Target, a gammaproteobacterial type III pantothenate kinase: MPEARLLIDIGNSRVKWLWARGVELDLDSAGVGDPGAFEQACRARGGARPSAVLVASVAGAARTARIADFCAGLWDVGPMLLSAQAESRGVRNGYAEPERLGVDRWLAIVGAVHHHGKPAVVWDLGTAATLDAVDGTGQHLGGWILPGPTTMLESLGRRTTLRAALQLDPLQPGPLCAVEPGRNTADAIRGGVLAAQVGALRRFLGQLAGRIGQAPRLVVTGGAAPMVTPMLSTGLGVEFTADPWLVFRGMALV

Starting design, an 85-residue minibinder: MKLSKDAKEFVRVSFKEMTNELYARGLITEEEKKEFHEFIDEDTEESYALANAFLFGYLGIGDDKEEYERLAKVVREVIRRRRRR

The two are predicted to dock like this:
């Protein structure tokens, strides 16, 4: 049995982690939180030492260093900081300078091709929303970056406006699939954010249709996906494959 | 219309992530963590609608510790009310 490795995805908003043996993810070990929550989870596991610590980070140096220093202090294991490659697992990086592609995007693309096939479009609905396409030969065609759904909401409001926009009365939740022009501020904000996210997806797919030559598998991931994907399935009829673990699947292939 | 299997998977996974974070922050007990997981595992349209509403709040909180406390209180209250029905 392969020894267990600790996989850590350090985002600008949250740290996510899980343990893996080879390519098999231990989903019951998965956690999310701030760096303190990560540290508590590692100590609660009894300090079991991983054979390696792999880090994918798009966060600032201080947050990355804190996580790395913790792992070194607890286990005397120096973490491996992952980066985007020119090629991996039959996927060729389409960025003019491959190392400049965000590591999370690269890992999601590699994970998507390996686990879901090609051609593929990866839609990561995180703090940033990203779209990346891979054609049937494994060539990454590039992608788009825009603010994610939560970032768009934050840009429009502060605490009070955000609460009104989200309708945080759980006994009377707001509509999941509001595509009509809103007739109150909350519906207008929610609908506009959704329209922007789905509109970008539709434009991206349409613009690349000739280059891909066949319908790609749309693979969706990211912590904000629940804000958008109900609309895809109920209101817009867009087929997709859900993979909340996509970046980790790419990491496990390293 | 009903949520697709894939859309339900995102809600379920994200709700469990939210629950695990509330537990890690000390805002819910281990028993409550199990109750929250059981809530989403009911696999009903109502449980998914409620979970999605909680997730809209959760995903917007950022670093505001008081908002995490408020969220934990609201989720606990709603789940308890449903169990009494």
């Amino acid at each position: 049995m392969p020894e267990a490795r600790l996989l850590i995805d350090i985002g600008n908003s949250r740290v996510k982690w899980l343990w893996a043996r080879g390519v098999e993810l231990d989903l019951d070990s998965a956690g999310v939180g701030d760096p303190g929550a990560f540290e508590q989870a590692c100590r609660a596991r009894g300090g079991a030492r991983p054979s390696a610590v792999l880090v994918a980070s798009v966060a600032g140096a201080a947050r990355t260093a804190r996580i790395a220093d913790f792992c070194a202090g607890l286990w005397d294991v120096g973490p491996m900081l992952l980066s985007a490659q020119a090629e991996s697992r039959g996927v060729r990086n389409g960025y003019a300078e491959p190392e400049r592609l965000g590591v999370d995007r690269w890992l999601a693309i590699v994970g998507a091709v390996h686990h879901h096939g090609k051609p593929a479009v990866v839609w990561d609905l995180g703090t940033a929303a990203t779209l990346d396409a891979v054609d049937g030969t494994g060539q990454h065609l590039g992608g788009w970056i825009l603010p994610g759904p939560t970032t768009m909401l934050e840009s429009l409001g502060r605490r009070t406006t955000l609460r009104a926009a989200l309708q945080l009365d759980p006994l009377q939740p707001g509509p999941l699939c509001a595509v009509e022009p809103g007739r109150n501020t909350a519906d207008a904000i929610r609908g506009g954010v959704l329209a922007a996210q789905v509109g970008a997806l539709r434009r991206f797919l349409g613009q690349l249709a000739g280059r891909i030559g066949q319908a790609p598998r749309l693979v969706v991931t990211g912590g904000a996906a629940p804000m958008v994907t109900p609309m895809l399935s109920t209101g817009l009829g867009v087929e997709f494959t859900a993979d909340p673990w996509l970046v980790f699947r790419g990491m496990a292939l390293v | 219309m009903k949520l697709s299997k894939d859309a339900k998977e995102f809600v379920r996974v994200s709700f469990k992530e939210m629950t695990n974070e509330l537990y890690a922050r000390g805002l819910i007990t281990e028993e409550e963590k199990k109750e929250f997981h059981e809530f989403i595992d009911e696999d009903t349209e109502e449980s998914y609608a409620l979970a999605n509403a909680f997730l809209f709040g959760y995903l917007g909180i950022g670093d505001d510790k008081e908002e995490y406390e408020r969220l934990a209180k609201v989720v606990r209250e709603v789940i308890r009310r449903r169990r009494r029905r």

The binder meets the site mainly through helices 1 and 3. On helix 1, F10 sits in a largely nonpolar target pocket that includes V220, P226, F240 and P244, and D6 hydrogen-bonds to the backbone of target A242. Helix 3 lies across target P226 and M227, while binder E21, Y58 and Y68 engage target R14. All structures and outcomes here are computed predictions, not measurements.

## Round 1: D6N/G57P/D64L/E67R

D6N/G57P/D64L/E67R is predicted to diminish binding sharply relative to the starting design. The variant cannot be placed reliably, so its contacts are unknown. Proline may disrupt binder helix 3, and asparagine alters the residue bonded to target A242, but no single substitution can be blamed.

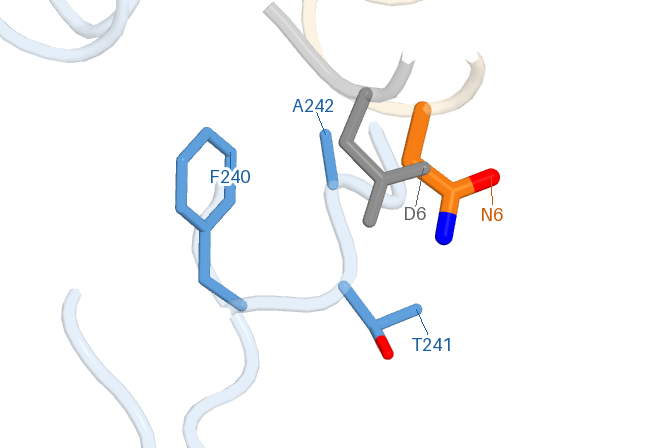
D6N beside target F240, T241 and A242, with the old side chain gray, the new one orange and target residues blue. Throughout, dashed lines are the polar contacts of just the one model drawn; the text follows the consensus of the predictions, so the two can differ.

## Round 2: E21L/G57P/E67L/R70N

With E21L/G57P/E67L/R70N, predicted affinity falls, and the starting design remains the running best. Again no dependable pose emerges. Leucine cannot keep binder E21's salt bridge to target R14, and the recurring helix proline is a suspect, though it is not isolated.

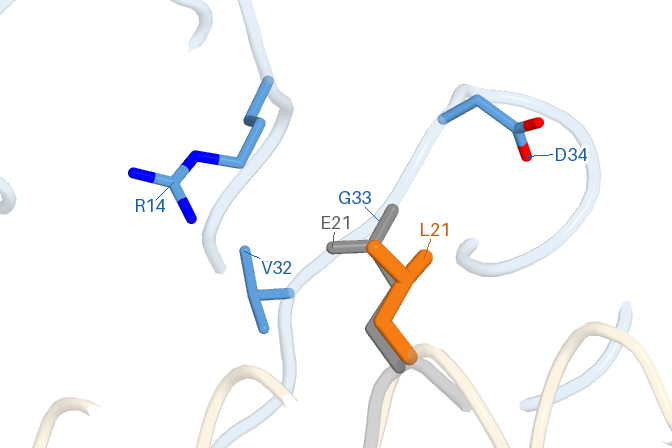
E21L near target R14, V32 and D34.

## Round 3: F56Y

F56Y is predicted to boost binding and becomes the running best. This helix 3 ring stays against target M227 while trading target R190 for L168. Tyrosine plausibly suits a partly polar edge, since it keeps the aromatic surface and adds a hydroxyl.

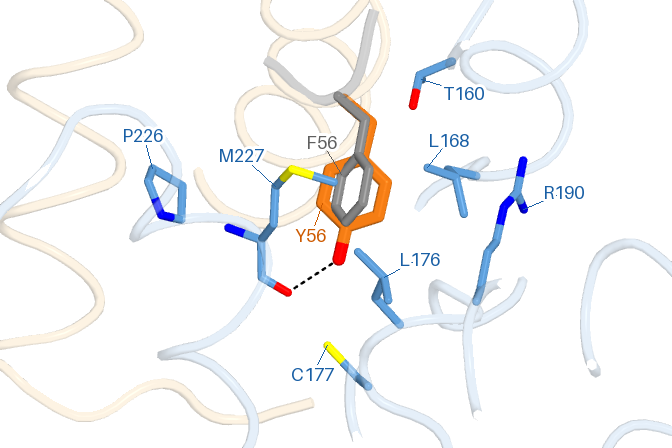
F56Y among target L168, R190 and M227.

## Round 4: K2Y/D6S/S14E/N52G

K2Y/D6S/S14E/N52G is expected to hurt badly and is dropped. There is no trustworthy pose to inspect. Serine may be too short to replace binder D6 along target F240 to A242, glutamate brings a charge near target P226, and glycine may loosen binder helix 3.

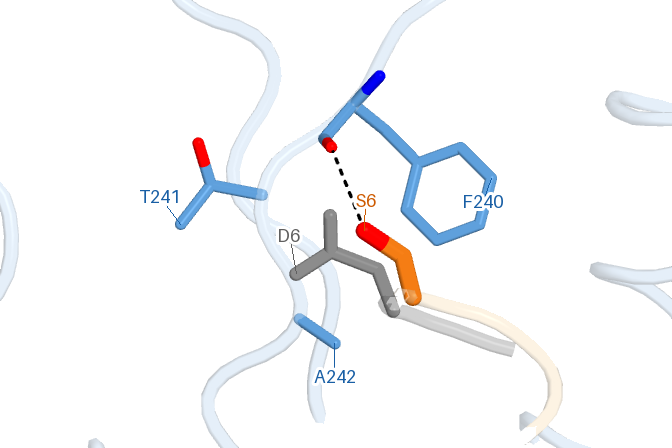
D6S beside target F240, T241 and A242.

## Round 5: A53R

Predicted affinity rises with A53R, which is carried forward. Alanine on helix 3 only grazes target A165 and L168, whereas arginine hydrogen-bonds to the backbone of target Q167, so longer reach probably matters. Binder M1 and R81 also gain contact with target L176 and L171, respectively.

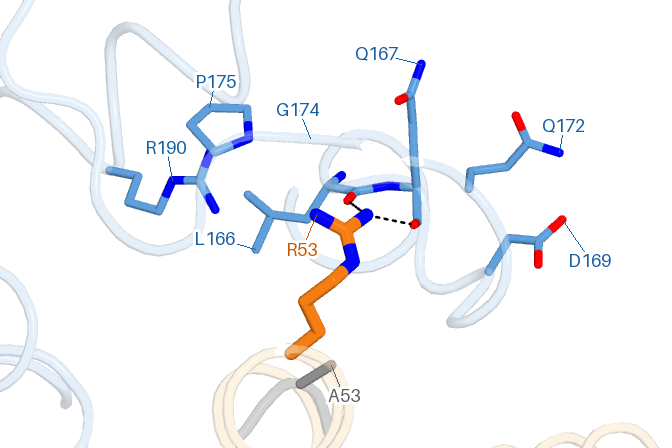
A53R near target Q167, D169 and Q172.

## Round 6: G57A/G60L

G57A/G60L is expected to help, and both substitutions join the running best. Binder A57 exchanges a backbone hydrogen bond to target R163 for contact with target L166. Where glycine offered little, binder L60 nestles among target L153, R158, T161 and L162, its backbone bonding to R158.

Binder L50 and F54 lose target P170, but I61 gains target L162. Replacing the glycines likely fills empty space and steadies helix 3, though the credit cannot be divided.

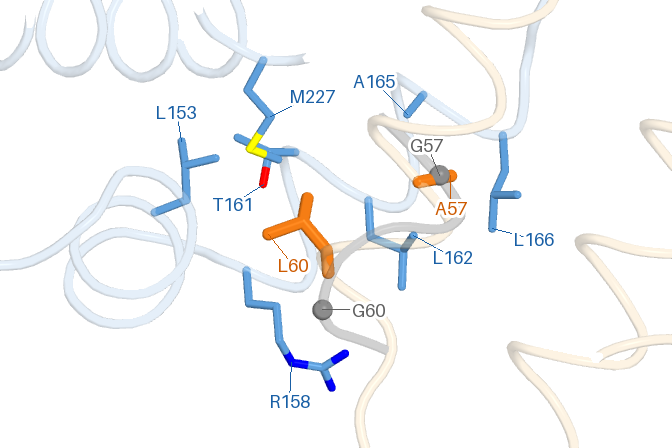
G60L and G57A among target L153, R158, L162 and L166.

## Round 7: N52M

N52M leaves predicted affinity about level and is not kept. Asparagine on helix 3 touches target L176 and hydrogen-bonds to the backbone of target P226; methionine rests on target P230 instead. Binder S4 also loses its backbone bond to target S233. The new nonpolar contact may simply offset these losses.

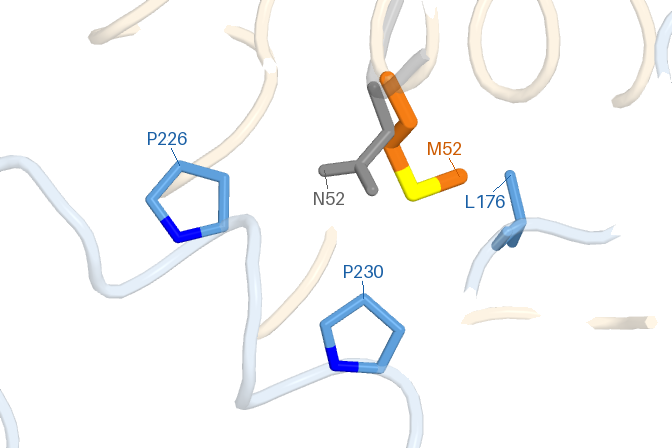
N52M near target L176, P226 and P230.

## Round 8: E17H

E17H is predicted to diminish binding, so glutamate stays. Both side chains reach from helix 1 to target V32, leaving no obvious local explanation. Elsewhere, binder Y58 stops leaning on target R14 while binder L50 gains target P173. Losing a negative charge near target K16 could contribute.

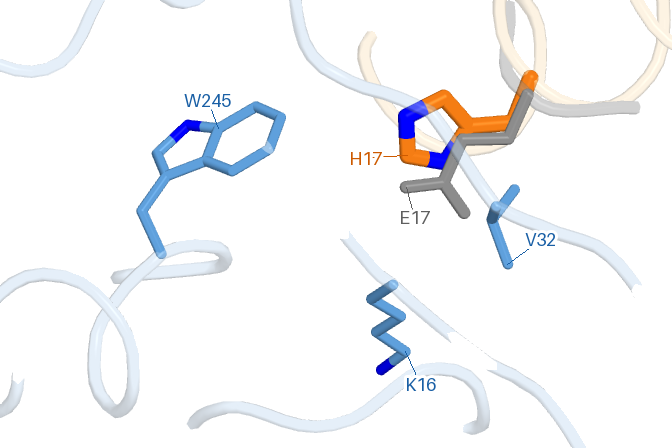
E17H near target K16, V32 and W245.

## Round 9: S14T/H37Y/N52I/G62D

S14T/H37Y/N52I/G62D raises predicted affinity, and the whole set is carried forward. Binder T14 sits more fully against target P226 than serine did. Binder I52 gives up the bond to that proline's backbone but spans target L176 and P230. Binder position 37 stays off the target, and position 62 still only brushes target R158.

Binder R53 also gains a hydrogen bond to the backbone of target P173, and binder L60 reaches target T150. A closer nonpolar fit at positions 14 and 52 is a likely explanation, although neither is isolated.

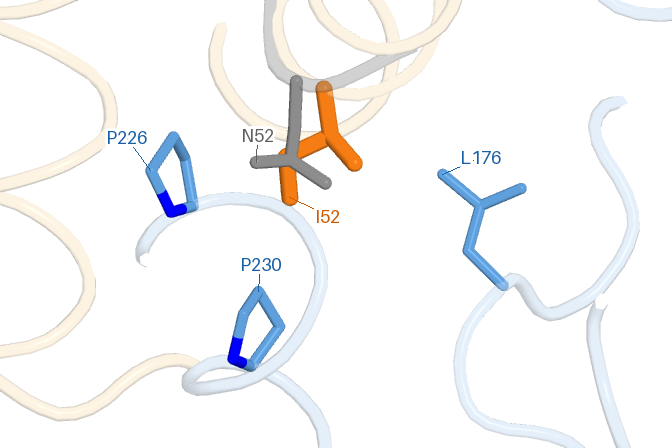
N52I near target L176, P226 and P230.

## Round 10: A7L/F10Y/V11W/R53V

Predicted affinity falls steeply with A7L/F10Y/V11W/R53V, and the running best stands. The variant's placement is too uncertain to read. Bulkier helix 1 residues may crowd the surface around target P226, while valine cannot reproduce binder R53's hydrogen bond to target P173.

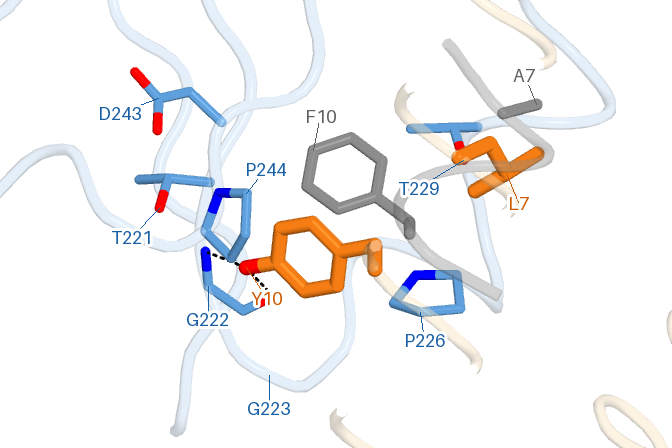
F10Y and A7L near target T221, P226, T229 and P244.

## Round 11: A51W/R53A/L60I/D64E

A51W/R53A/L60I/D64E is expected to hurt greatly and is set aside. Binder A53 surrenders arginine's hold on target L168, P173 and L176, and binder I60 keeps only target L162 from leucine's pocket. Binder positions 51 and 64 make no lasting contact either way. New salt bridges from binder D62 and E67 to target R159 and R163 apparently cannot compensate.

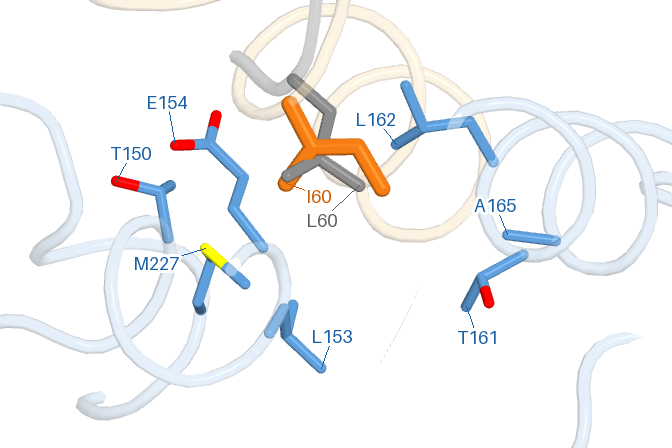
L60I among target T150, L153, T161 and L162.

## Round 12: E38D

E38D makes little difference to predicted binding and is not adopted. Neither acid engages the target from this helix 2 position, which fits the neutral outcome.

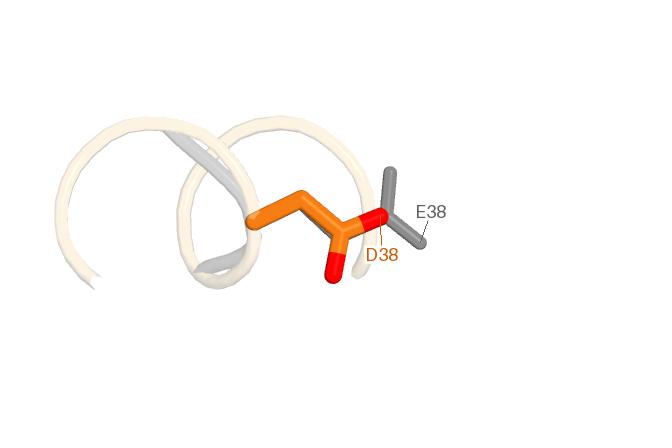
E38D, with no target residue close enough to draw.

## Round 13: A49E

Predicted affinity holds steady with A49E, so alanine remains. Glutamate extends from helix 3 just far enough to skim target L176, where alanine has no stable contact, and presumably stays mostly in solvent.

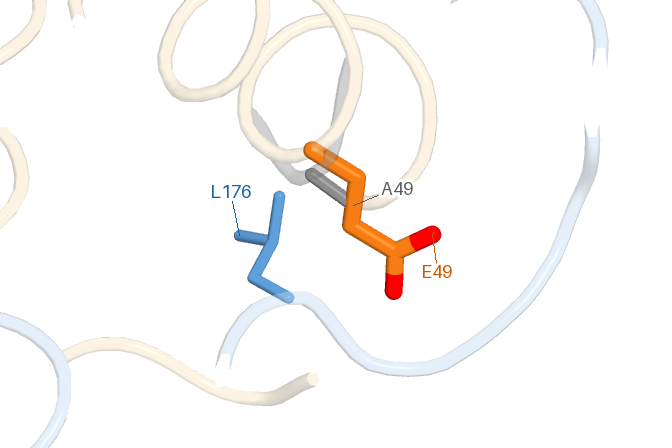
A49E near target L176.

## Round 14: K65E/V75T

K65E/V75T is expected neither to help nor to hurt and is left behind. Both helix 4 positions stay clear of the target. Binder I52 loses target L176 and binder L60 loses target T150, suggesting that those particular contacts are dispensable.

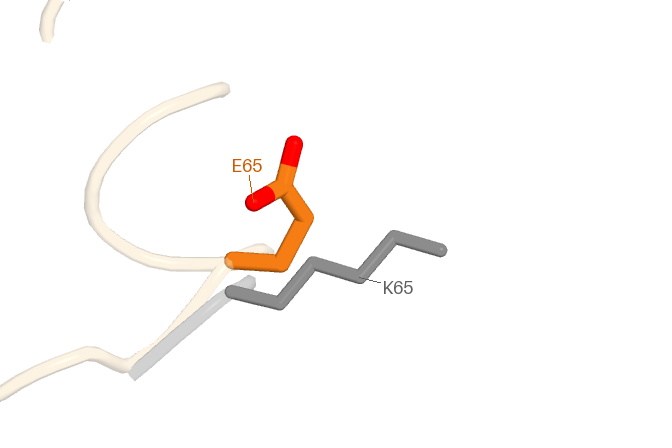
K65E, with no target residue near enough to show.

## Round 15: A7K/E17A

A7K/E17A is predicted to diminish binding severely and is discarded. On helix 1, lysine presses against target P230 where alanine sat lightly, and A17 no longer reaches target V32. Binder M1, F10 and L60 lose target T234, F240 and T150, respectively. Lysine may nudge the helix out of place, but removing the glutamate could matter too, as round 8 suggests.

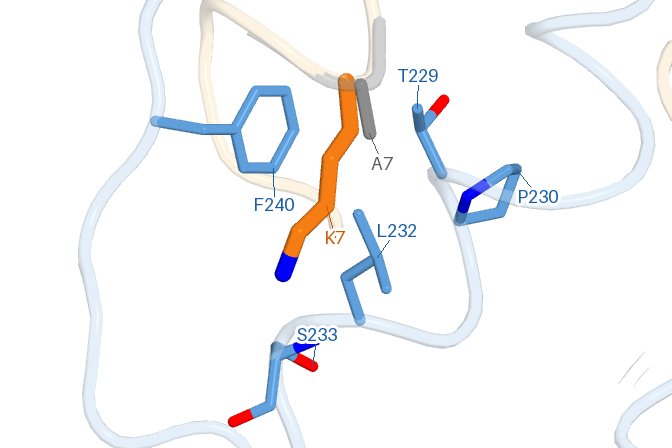
A7K near target T229, P230, S233 and F240.

## Round 16: E67K

E67K leaves predicted binding essentially unchanged, and the running best is retained. Lysine on helix 4 loses glutamate's salt bridge to target R158 and its contact with target L162. Meanwhile, binder R53 and F54 gain target P170, and R53 bonds to the backbone of target Q172. Either this rearrangement compensates or the salt bridge contributes little.

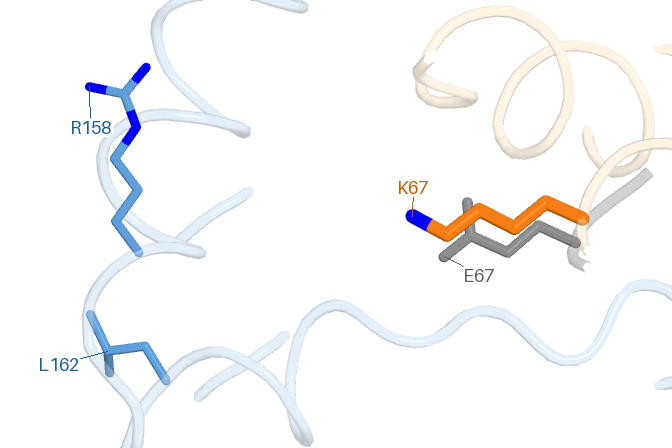
E67K near target R158 and L162.

## Round 17: F10Y

F10Y alone lowers predicted affinity and is not kept. Tyrosine adds a hydrogen bond to the backbone of target G222 but loses phenylalanine's contacts with target V220, T229 and F240. Neighboring binder E9 also comes away from target A242 and P244. Accommodating the hydroxyl seems to cost more in nonpolar fit than the bond returns.

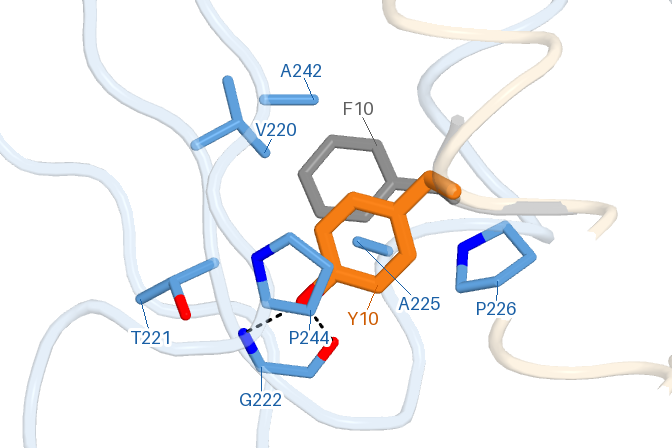
F10Y among target V220, G222, P226 and P244.

## Round 18: T14L/R53H/Y56F/R81N

T14L/R53H/Y56F/R81N brings a large fall in predicted affinity and is dropped. Binder H53 keeps only target L168, losing target P173 and L176. In the running best, binder Y56 touches target L153, R190 and M227 and bonds to the M227 backbone; phenylalanine retains only nonpolar contact with M227.

Binder L14 adds target G223, while N81 loses arginine's faint contact with target P170 and L171. The helix 3 losses are plausible causes, but the substitutions cannot be separated.

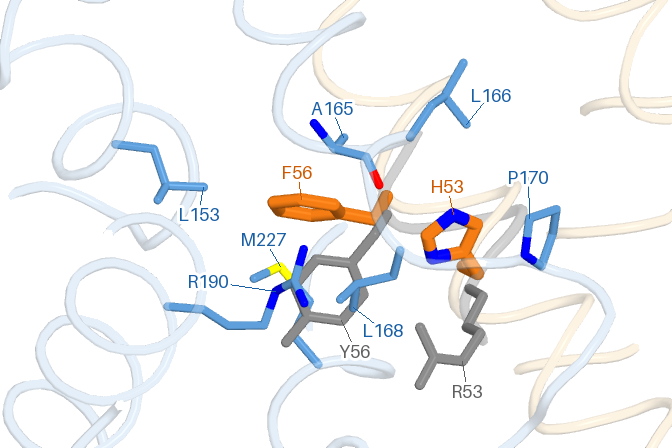
R53H and Y56F near target L153, L168, R190 and M227.

## The resulting design

The overall best comes from round 9, carries S14T/H37Y/N52I/A53R/F56Y/G57A/G60L/G62D, and is predicted to bind far better than the start, with a confidently modelled interface.

Final sequence: MKLSKDAKEFVRVTFKEMTNELYARGLITEEEKKEFYEFIDEDTEESYALAIRFLYAYLLIDDDKEEYERLAKVVREVIRRRRRR

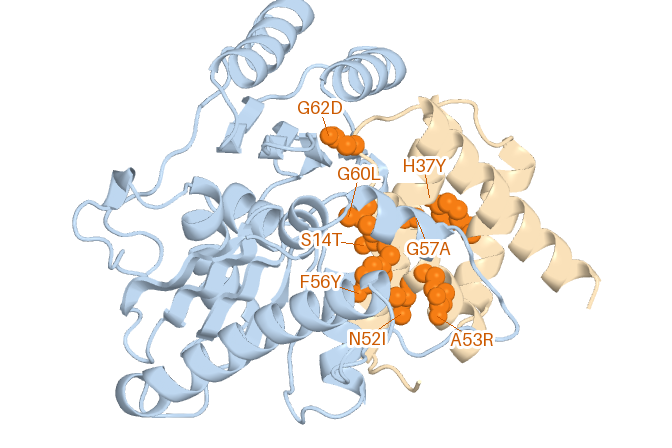
The final complex, with the target pale blue, the binder pale orange and side chains that differ from the start as orange spheres.

## What this target wants

The predictions favor nonpolar anchors on helices 1 and 3: phenylalanine at binder position 10, in the pocket around target V220 and F240, and leucine at 60, between target L153 and L162. They also favor side chains that combine surface contact with hydrogen bonds to the target backbone, namely arginine at 53 and tyrosine at 56. Single substitutions support F10, R53 and Y56, as well as glutamate at 17. Support for binder L60, a small A57, branched T14 and I52, and keeping D6 and A7 comes from grouped changes and is less certain.

The predictions argue against a hydroxyl on binder F10, even though the same addition suits position 56, and against histidine at 17. Grouped substitutions also caution against proline in helix 3, bulk at 7 and 11, a shorter residue at 53 and isoleucine at 60. Binder positions 38, 49, 65, 67 and 75 tolerate the substitutions tried, with no expected gain in affinity.